# Changing a minibinder against a VOC domain-containing protein

The target is a VOC domain-containing protein from Noviherbaspirillum sedimenti.

Target sequence: MLINKPVRQFAYVVRDIEEACHHWINVFGAGPFFHVPHLKVAKQLYRGEPSREDSSHALGFCGNINIQLIQQHNDAPSMYRDMYPDGGQGFHHMMFFTDEFEFDRSRMVENGCPVVEEIFEQGKHGGGRIAYVDARDKVGGFIEIYEDNPVIRELFAAWKAEHDRWDRKTDPIRLIG

Starting binder: MSEEEKKNLEELKIDKEIIKEELKNGDSIYVVLLKIYVSALKMAVKNKVITAKEALEKLDKLIDYVL

In silico complex, binder last:
Amino acid sequence: MLINKPVRQFAYVVRDIEEACHHWINVFGAGPFFHVPHLKVAKQLYRGEPSREDSSHALGFCGNINIQLIQQHNDAPSMYRDMYPDGGQGFHHMMFFTDEFEFDRSRMVENGCPVVEEIFEQGKHGGGRIAYVDARDKVGGFIEIYEDNPVIRELFAAWKAEHDRWDRKTDPIRLIG
Amino acid sequence: MSEEEKKNLEELKIDKEIIKEELKNGDSIYVVLLKIYVSALKMAVKNKVITAKEALEKLDKLIDYVL
Repeated sequence: MLINKPVRQFAYVVRDIEEACHHWINVFGAGPFFHVPHLKVAKQLYRGEPSREDSSHALGFCGNINIQLIQQHNDAPSMYRDMYPDGGQGFHHMMFFTDEFEFDRSRMVENGCPVVEEIFEQGKHGGGRIAYVDARDKVGGFIEIYEDNPVIRELFAAWKAEHDRWDRKTDPIRLIG
Repeated sequence: MSEEEKKNLEELKIDKEIIKEELKNGDSIYVVLLKIYVSALKMAVKNKVITAKEALEKLDKLIDYVL
């Protein structure tokens, strides 16, 4: 039943990603944000079909929690449109790292949270699997199960350090491209 | 095996090949993460928190894992 792992990220669907970044910076002291426009991830399936969403993502720390802001540009089916079918804004999902990916994924499915989106193993060494389960009837959103790996851990450490020493002004939104 | 079953298996195989080709579009998640990591390291070097040599050593350690 239980995912005995701490929440690492909260993600939100937004109508305008740059406006949302500035709101989080100016009100919550989040940032800096790393903005990945029109992100296309290899091996991404939505409900068993190749994902056709066109979405941009901005990620940054707010205290000890990573914040992800997501703008979908098209009307393709997606888990974001599952939550906000008319283009609304709000909370979408929380994320955990796991070294027990298959177990945690199966536990969620067995407890009534079906897999909606998957990103399969990447690279020559495997790993980096991600699954999103629909937990709206349980916790009011989706849950992202993220397979732990050295890259994400080093990135999170560097990200947190950058947030902690950031002057709150310089290069608040950094385009990744 | 019936003719219909052979036909369905062939159609399934074709569908799998189309799905495999479509799934190659885009960056691996590791590449996306690495791009962000490089941006964070560049800022750390700019702010003199680490040296350029230290940043390259951190990156080199992860490139072997990614590639």

All structures and binding effects here, however plausible, are computed predictions and not measurements.

## The start of the first helix and the loop before it

Say we engineer L23V+Y30F into the binder. Its loop residue L23 touches target K43 and L45, sharing a backbone hydrogen bond with K43, while its Y30, in the first helix, hydrogen-bonds to the backbone of target G126 and G128. Gain, loss, or no real change?

A predicted loss. V23 keeps only a packing contact with target K43, and F30 rests on target V151 and L155. The lost hydrogen bonds are a likely cost, though either change could be responsible.

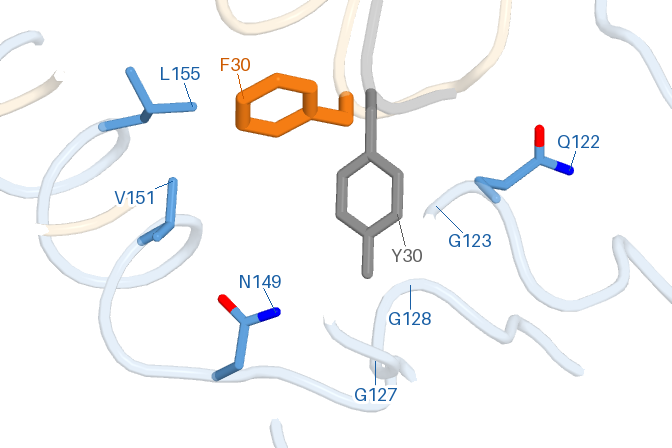
Y30F near target Q122, G128, V151 and L155, with the old side chain gray, the new one orange and target residues blue. Here and below, any dashes link polar atoms that lie close in one sampled model; the text goes by what most predictions agree on, which may be fewer bonds.

Evaluate L33V, where the binder's first helix meets target V151, I152 and L155: better binder, worse binder, or equivalent?

Better, by prediction, and it becomes the incumbent, the design that later changes build on. Valine touches the same residues, suggesting that a smaller hydrophobic side chain fits this patch more comfortably.

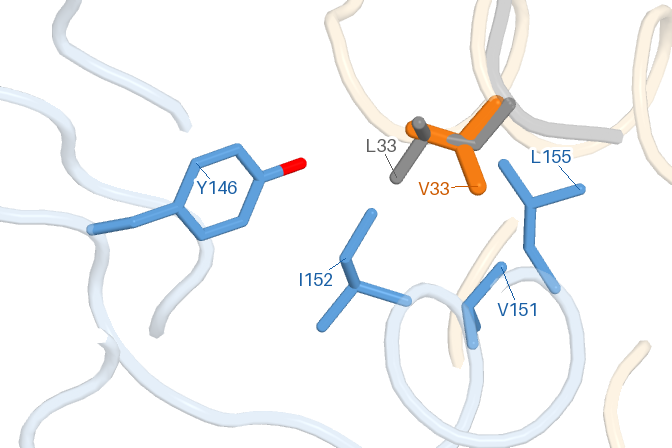
L33V beside target Y146, V151, I152 and L155.

Binder loop residue L12 has no lasting target contact, and G26 only grazes target K40, V41 and A42. True or false: L12W+G26S makes a weaker binder?

True, predicted binding becomes far weaker. W12 finds no stable partner, while S26 presses against the residues glycine grazed. Serine may crowd the loop or restrict its backbone, but the tryptophan could also be to blame.

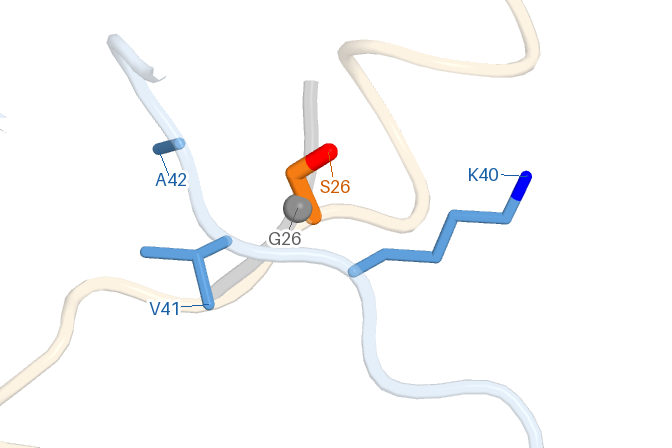
G26S next to target K40, V41 and A42.

## The second helix and the connecting loop

Y65, in the binder's second helix, lies against target P150 and V151. Does Y65E strengthen the binder's hold?

No, modelled binding gets much weaker. E65 makes no consistent contact with the target. An aromatic ring can cover the nonpolar surface of proline and valine, and a charged carboxylate is probably a poor substitute.

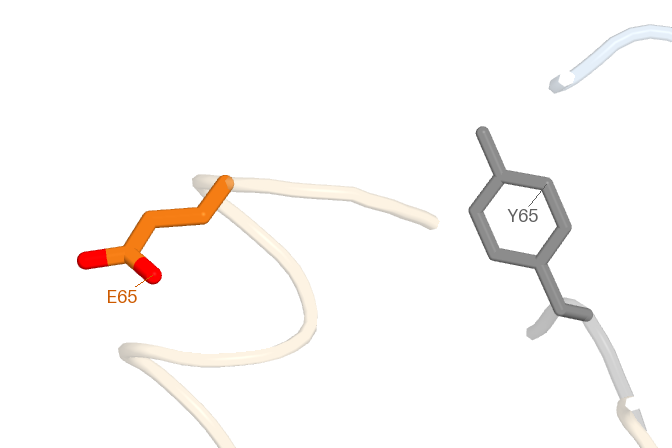
Y65E, with the old binder laid onto the new pose and no target residue near enough to draw.

V49, in the loop between the binder's helices, leans on target R165. Does the V49K variant bind less well than the incumbent?

Yes, it is predicted to bind less well. K49 still touches the arginine, so the likely penalty comes from placing one positive charge beside another.

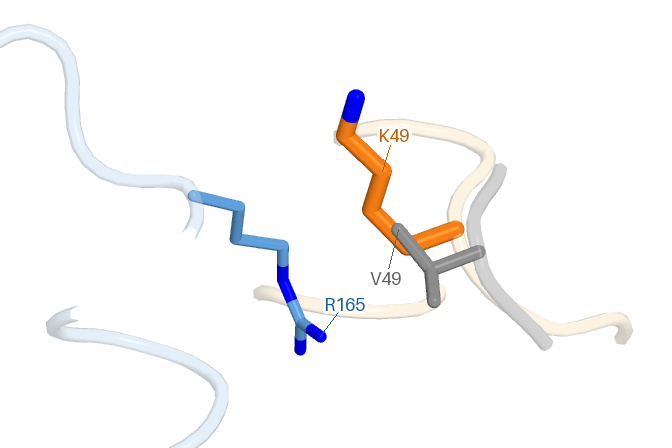
V49K beside target R165.

## The N-terminal stretch and the middle of the first helix

Binder E11 sits in a loop without a regular target partner, and K35, in the first helix, just brushes target I176. Should E11D+K35V go into the affinity-maturation round?

No; it is predicted to undermine binding severely. The variant cannot be placed reliably on the target, and the sparse original contacts do not explain why.

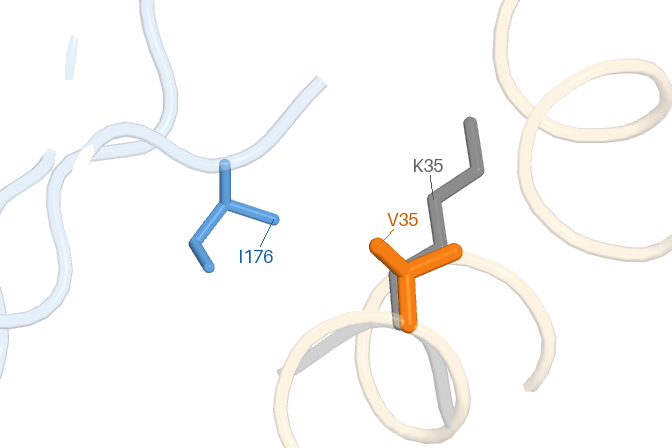
K35V near target I176.

Say we introduce N8R, at a binder loop position that makes no sustained contact with the target. Gain, loss, or no real change?

A large computed loss, again with no dependable bound arrangement. Contacts offer no explanation, although an effect on the binder's own fold is possible.

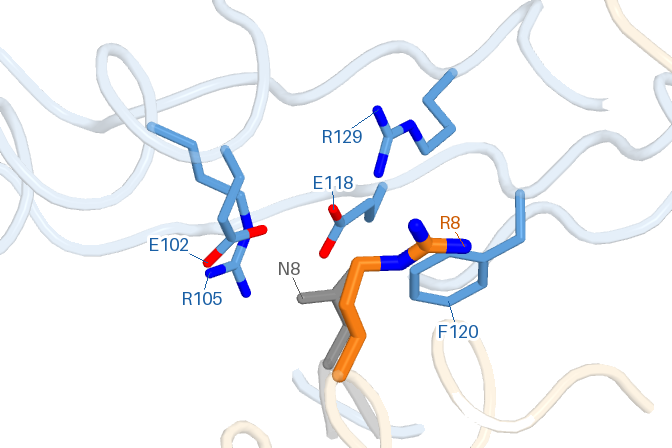
N8R, with the variant laid onto the earlier design's pose, near target E102, R105, E118, F120 and R129.

In the binder's first helix, K35 skims target I176 and A40 rests on target F34. Evaluate K35E+A40V: better, worse, or equivalent?

A far better binder in the prediction, and the new incumbent, with L33V retained. E35 settles against target I176, while V40 keeps target F34 and also reaches A158, W159 and E162. Valine plausibly fills space that alanine leaves empty, but this step cannot divide the credit between the changes.

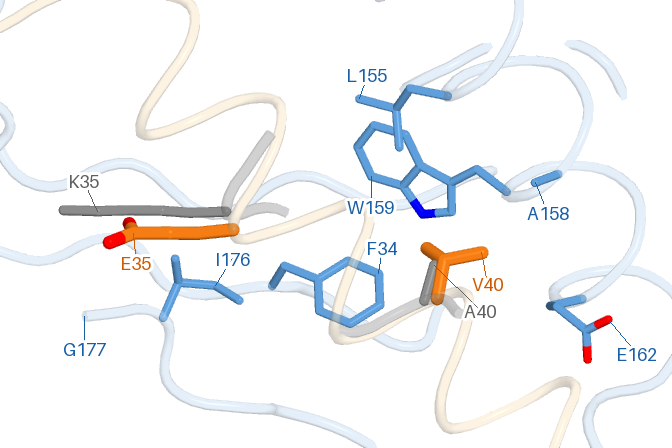
K35E+A40V among target F34, A158, W159, E162 and I176.

Binder E35 touches target I176, and its neighbor I36 nestles among target F34, L155, W159 and I176. True or false: E35K+I36V weakens binding?

True, the modelled hold weakens. The restored K35 still contacts target I176, but the binder's shorter V36 no longer reaches it. Poorer filling of this hydrophobic site may matter, as may the charge reversal.

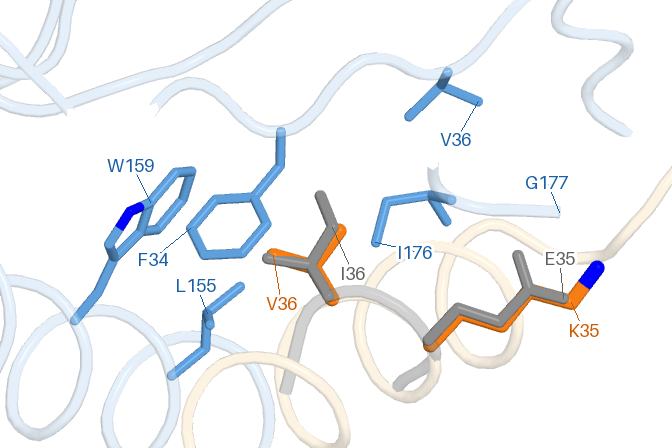
E35K+I36V near target F34, L155, W159 and I176.

Binder Y37 lies along target E154 and L155 and hydrogen-bonds to E154. In the second helix, binder D64 makes a backbone hydrogen bond to target K124. Does Y37F+D64S tighten the grip?

No, predicted binding stays roughly where it was, and the incumbent stands. F37 keeps the packing without the hydrogen bond, S64 keeps the backbone bond, and binder K58 gains a salt bridge to target E154. The hydroxyl seems dispensable, or else compensated for.

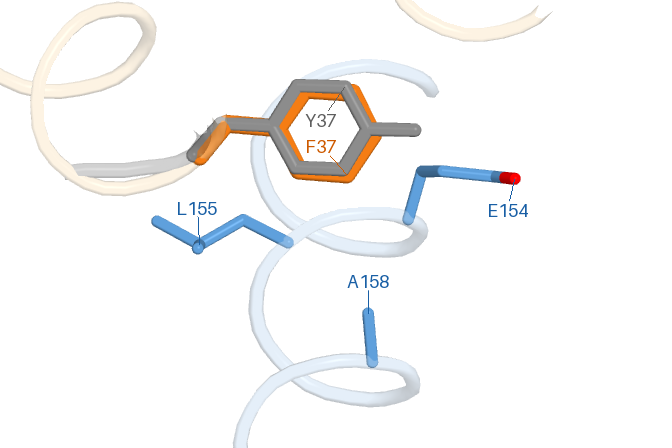
Y37F beside target E154, L155 and A158.

E35M replaces the binder glutamate resting on target I176. Does this variant bind less well than the incumbent?

No, it is expected to bind about as well, and it is not carried forward. Methionine touches the same isoleucine, which suggests that this position does not need a negative charge.

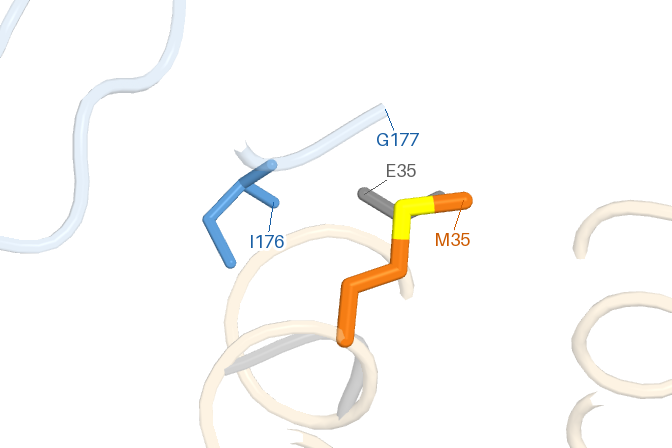
E35M near target I176 and G177.

Binder V32 contacts target V36 and L39, while binder E35 contacts target I176. Should V32S+E35D go into affinity maturation?

Optional; computed binding seems unaffected, so the incumbent remains. D35 still meets target I176, S32 only brushes the valine's former partners, and binder V33 loses target L155. Close hydrophobic packing at position 32 appears to contribute little, at least in this pairing.

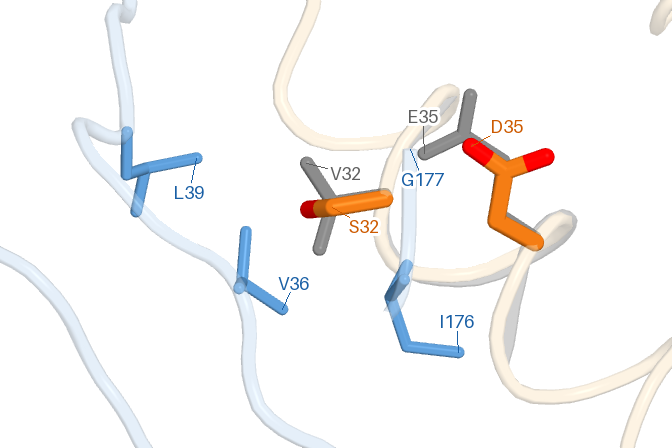
V32S+E35D beside target V36, L39, I176 and G177.

## Around the target's glycine-rich loop

Say we make D27P+Y30L. Binder D27 lies along target K40, V41 and A42, sharing a backbone hydrogen bond with A42. Binder Y30 touches target Q122, N149 and V151 and bonds to the backbone of G126. Gain, loss, or no real change?

A large predicted loss. P27 has no persistent contact, and L30 retains only target Q122. Proline lacks a backbone NH and leucine lacks tyrosine's reach and hydroxyl, so each could be removing an anchor.

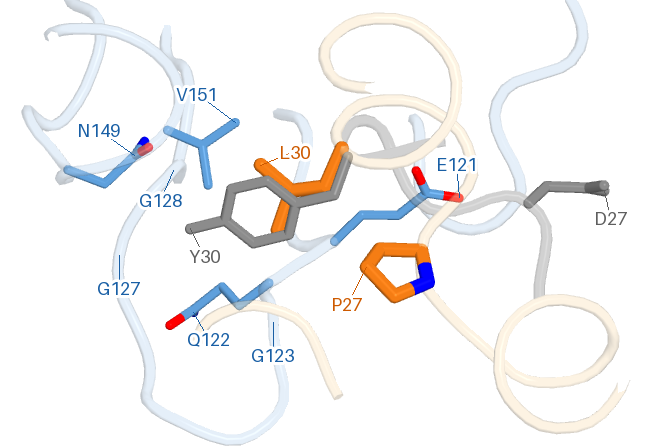
D27P+Y30L near target Q122, G127, G128, N149 and V151.

Binder V66, late in the second helix, shares a backbone hydrogen bond with target K124. Evaluate V66A: better, worse, or equivalent?

Equivalent in the prediction, leaving the incumbent in place. A66 only grazes target G123, and the backbone bonding to target K124 passes from binder positions 64 and 66 to L67. That exchange may explain the tolerance.

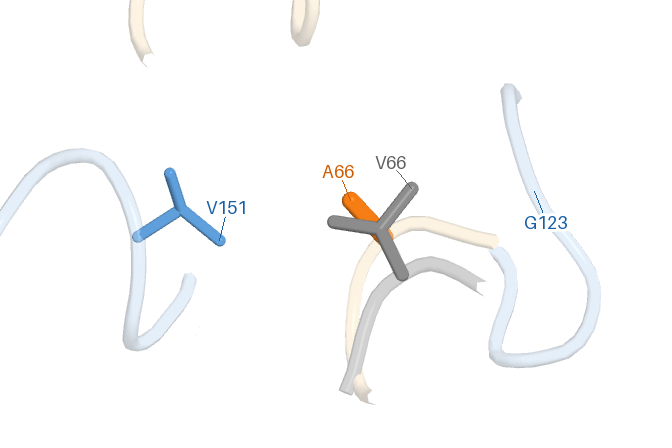
V66A near target G123 and V151.

## Toward the far end of the first helix

Binder L34 touches target V151, and binder M43 sits among target P32, E162, W166 and R174. True or false: L34I+M43D makes a weaker binder?

True, it is predicted to be weaker. I34 scarcely reaches target V151. D43 gains a salt bridge to target R165, but loses most of methionine's packing and sits near the like charge of target E162. These costs probably outweigh the bridge, though neither change is tested alone.

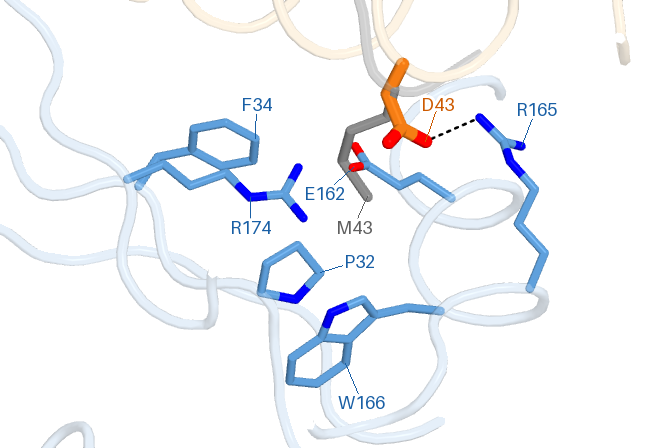
M43D among target P32, E162, R165, W166 and R174.

Binder V40 fits against target F34, A158, W159 and E162. Does V40F strengthen the hold?

No, computed binding gets much weaker. F40 keeps those partners and adds target L155, but binder M43 loses target P32 and W166, and binder V32 loses target L39. The ring is probably too bulky, shifting the helix at the expense of other contacts.

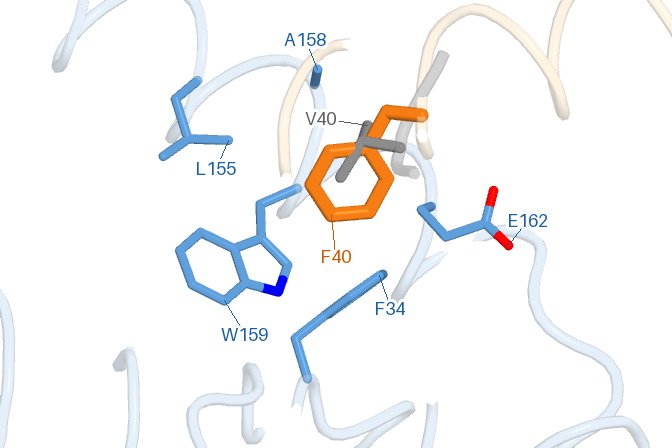
V40F against target F34, L155, A158, W159 and E162.

## What this target wants from a binder

The best design overall carries L33V+K35E+A40V and is predicted to bind far better than the starting binder.

Final sequence: MSEEEKKNLEELKIDKEIIKEELKNGDSIYVVVLEIYVSVLKMAVKNKVITAKEALEKLDKLIDYVL

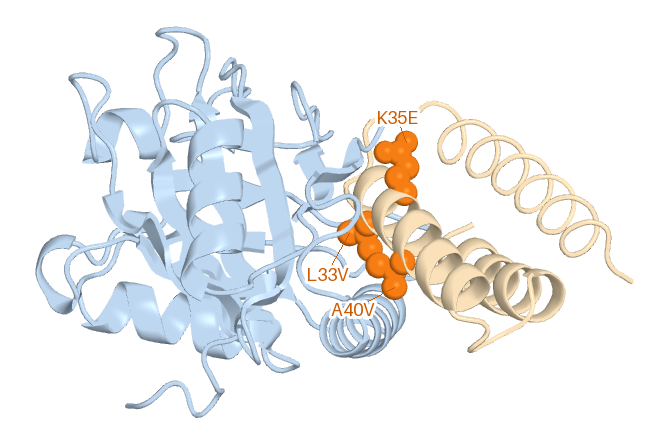
The whole final complex, with the target pale blue, the binder pale orange and the side chains that differ from the start as orange spheres.

The predictions favor a first helix with a carefully sized hydrophobic face. That means valine at binder position 33 against target I152 and L155, and valine at 40 against target F34, A158 and W159. They also support keeping binder I36 and M43, although the evidence for each comes from paired changes.

Around this core, the favored designs keep binder D27 and Y30, with their hydrogen bonds to the backbone of target loops, again on paired evidence. They also keep the ring of binder Y65 over target P150 and V151. There is more latitude at binder position 35, where glutamate and methionine fare alike, and the changes tried at 32, 37, 64 and 66 are tolerated.

The predictions argue against a bulky ring at binder position 40, a positive charge at 49 beside target R165, and a negative charge at 65 or, less certainly, 43. They also call for caution in the binder's N-terminal stretch: every variant with a change at N8, E11 or L12 fares far worse, even though these residues have no lasting contact with the target.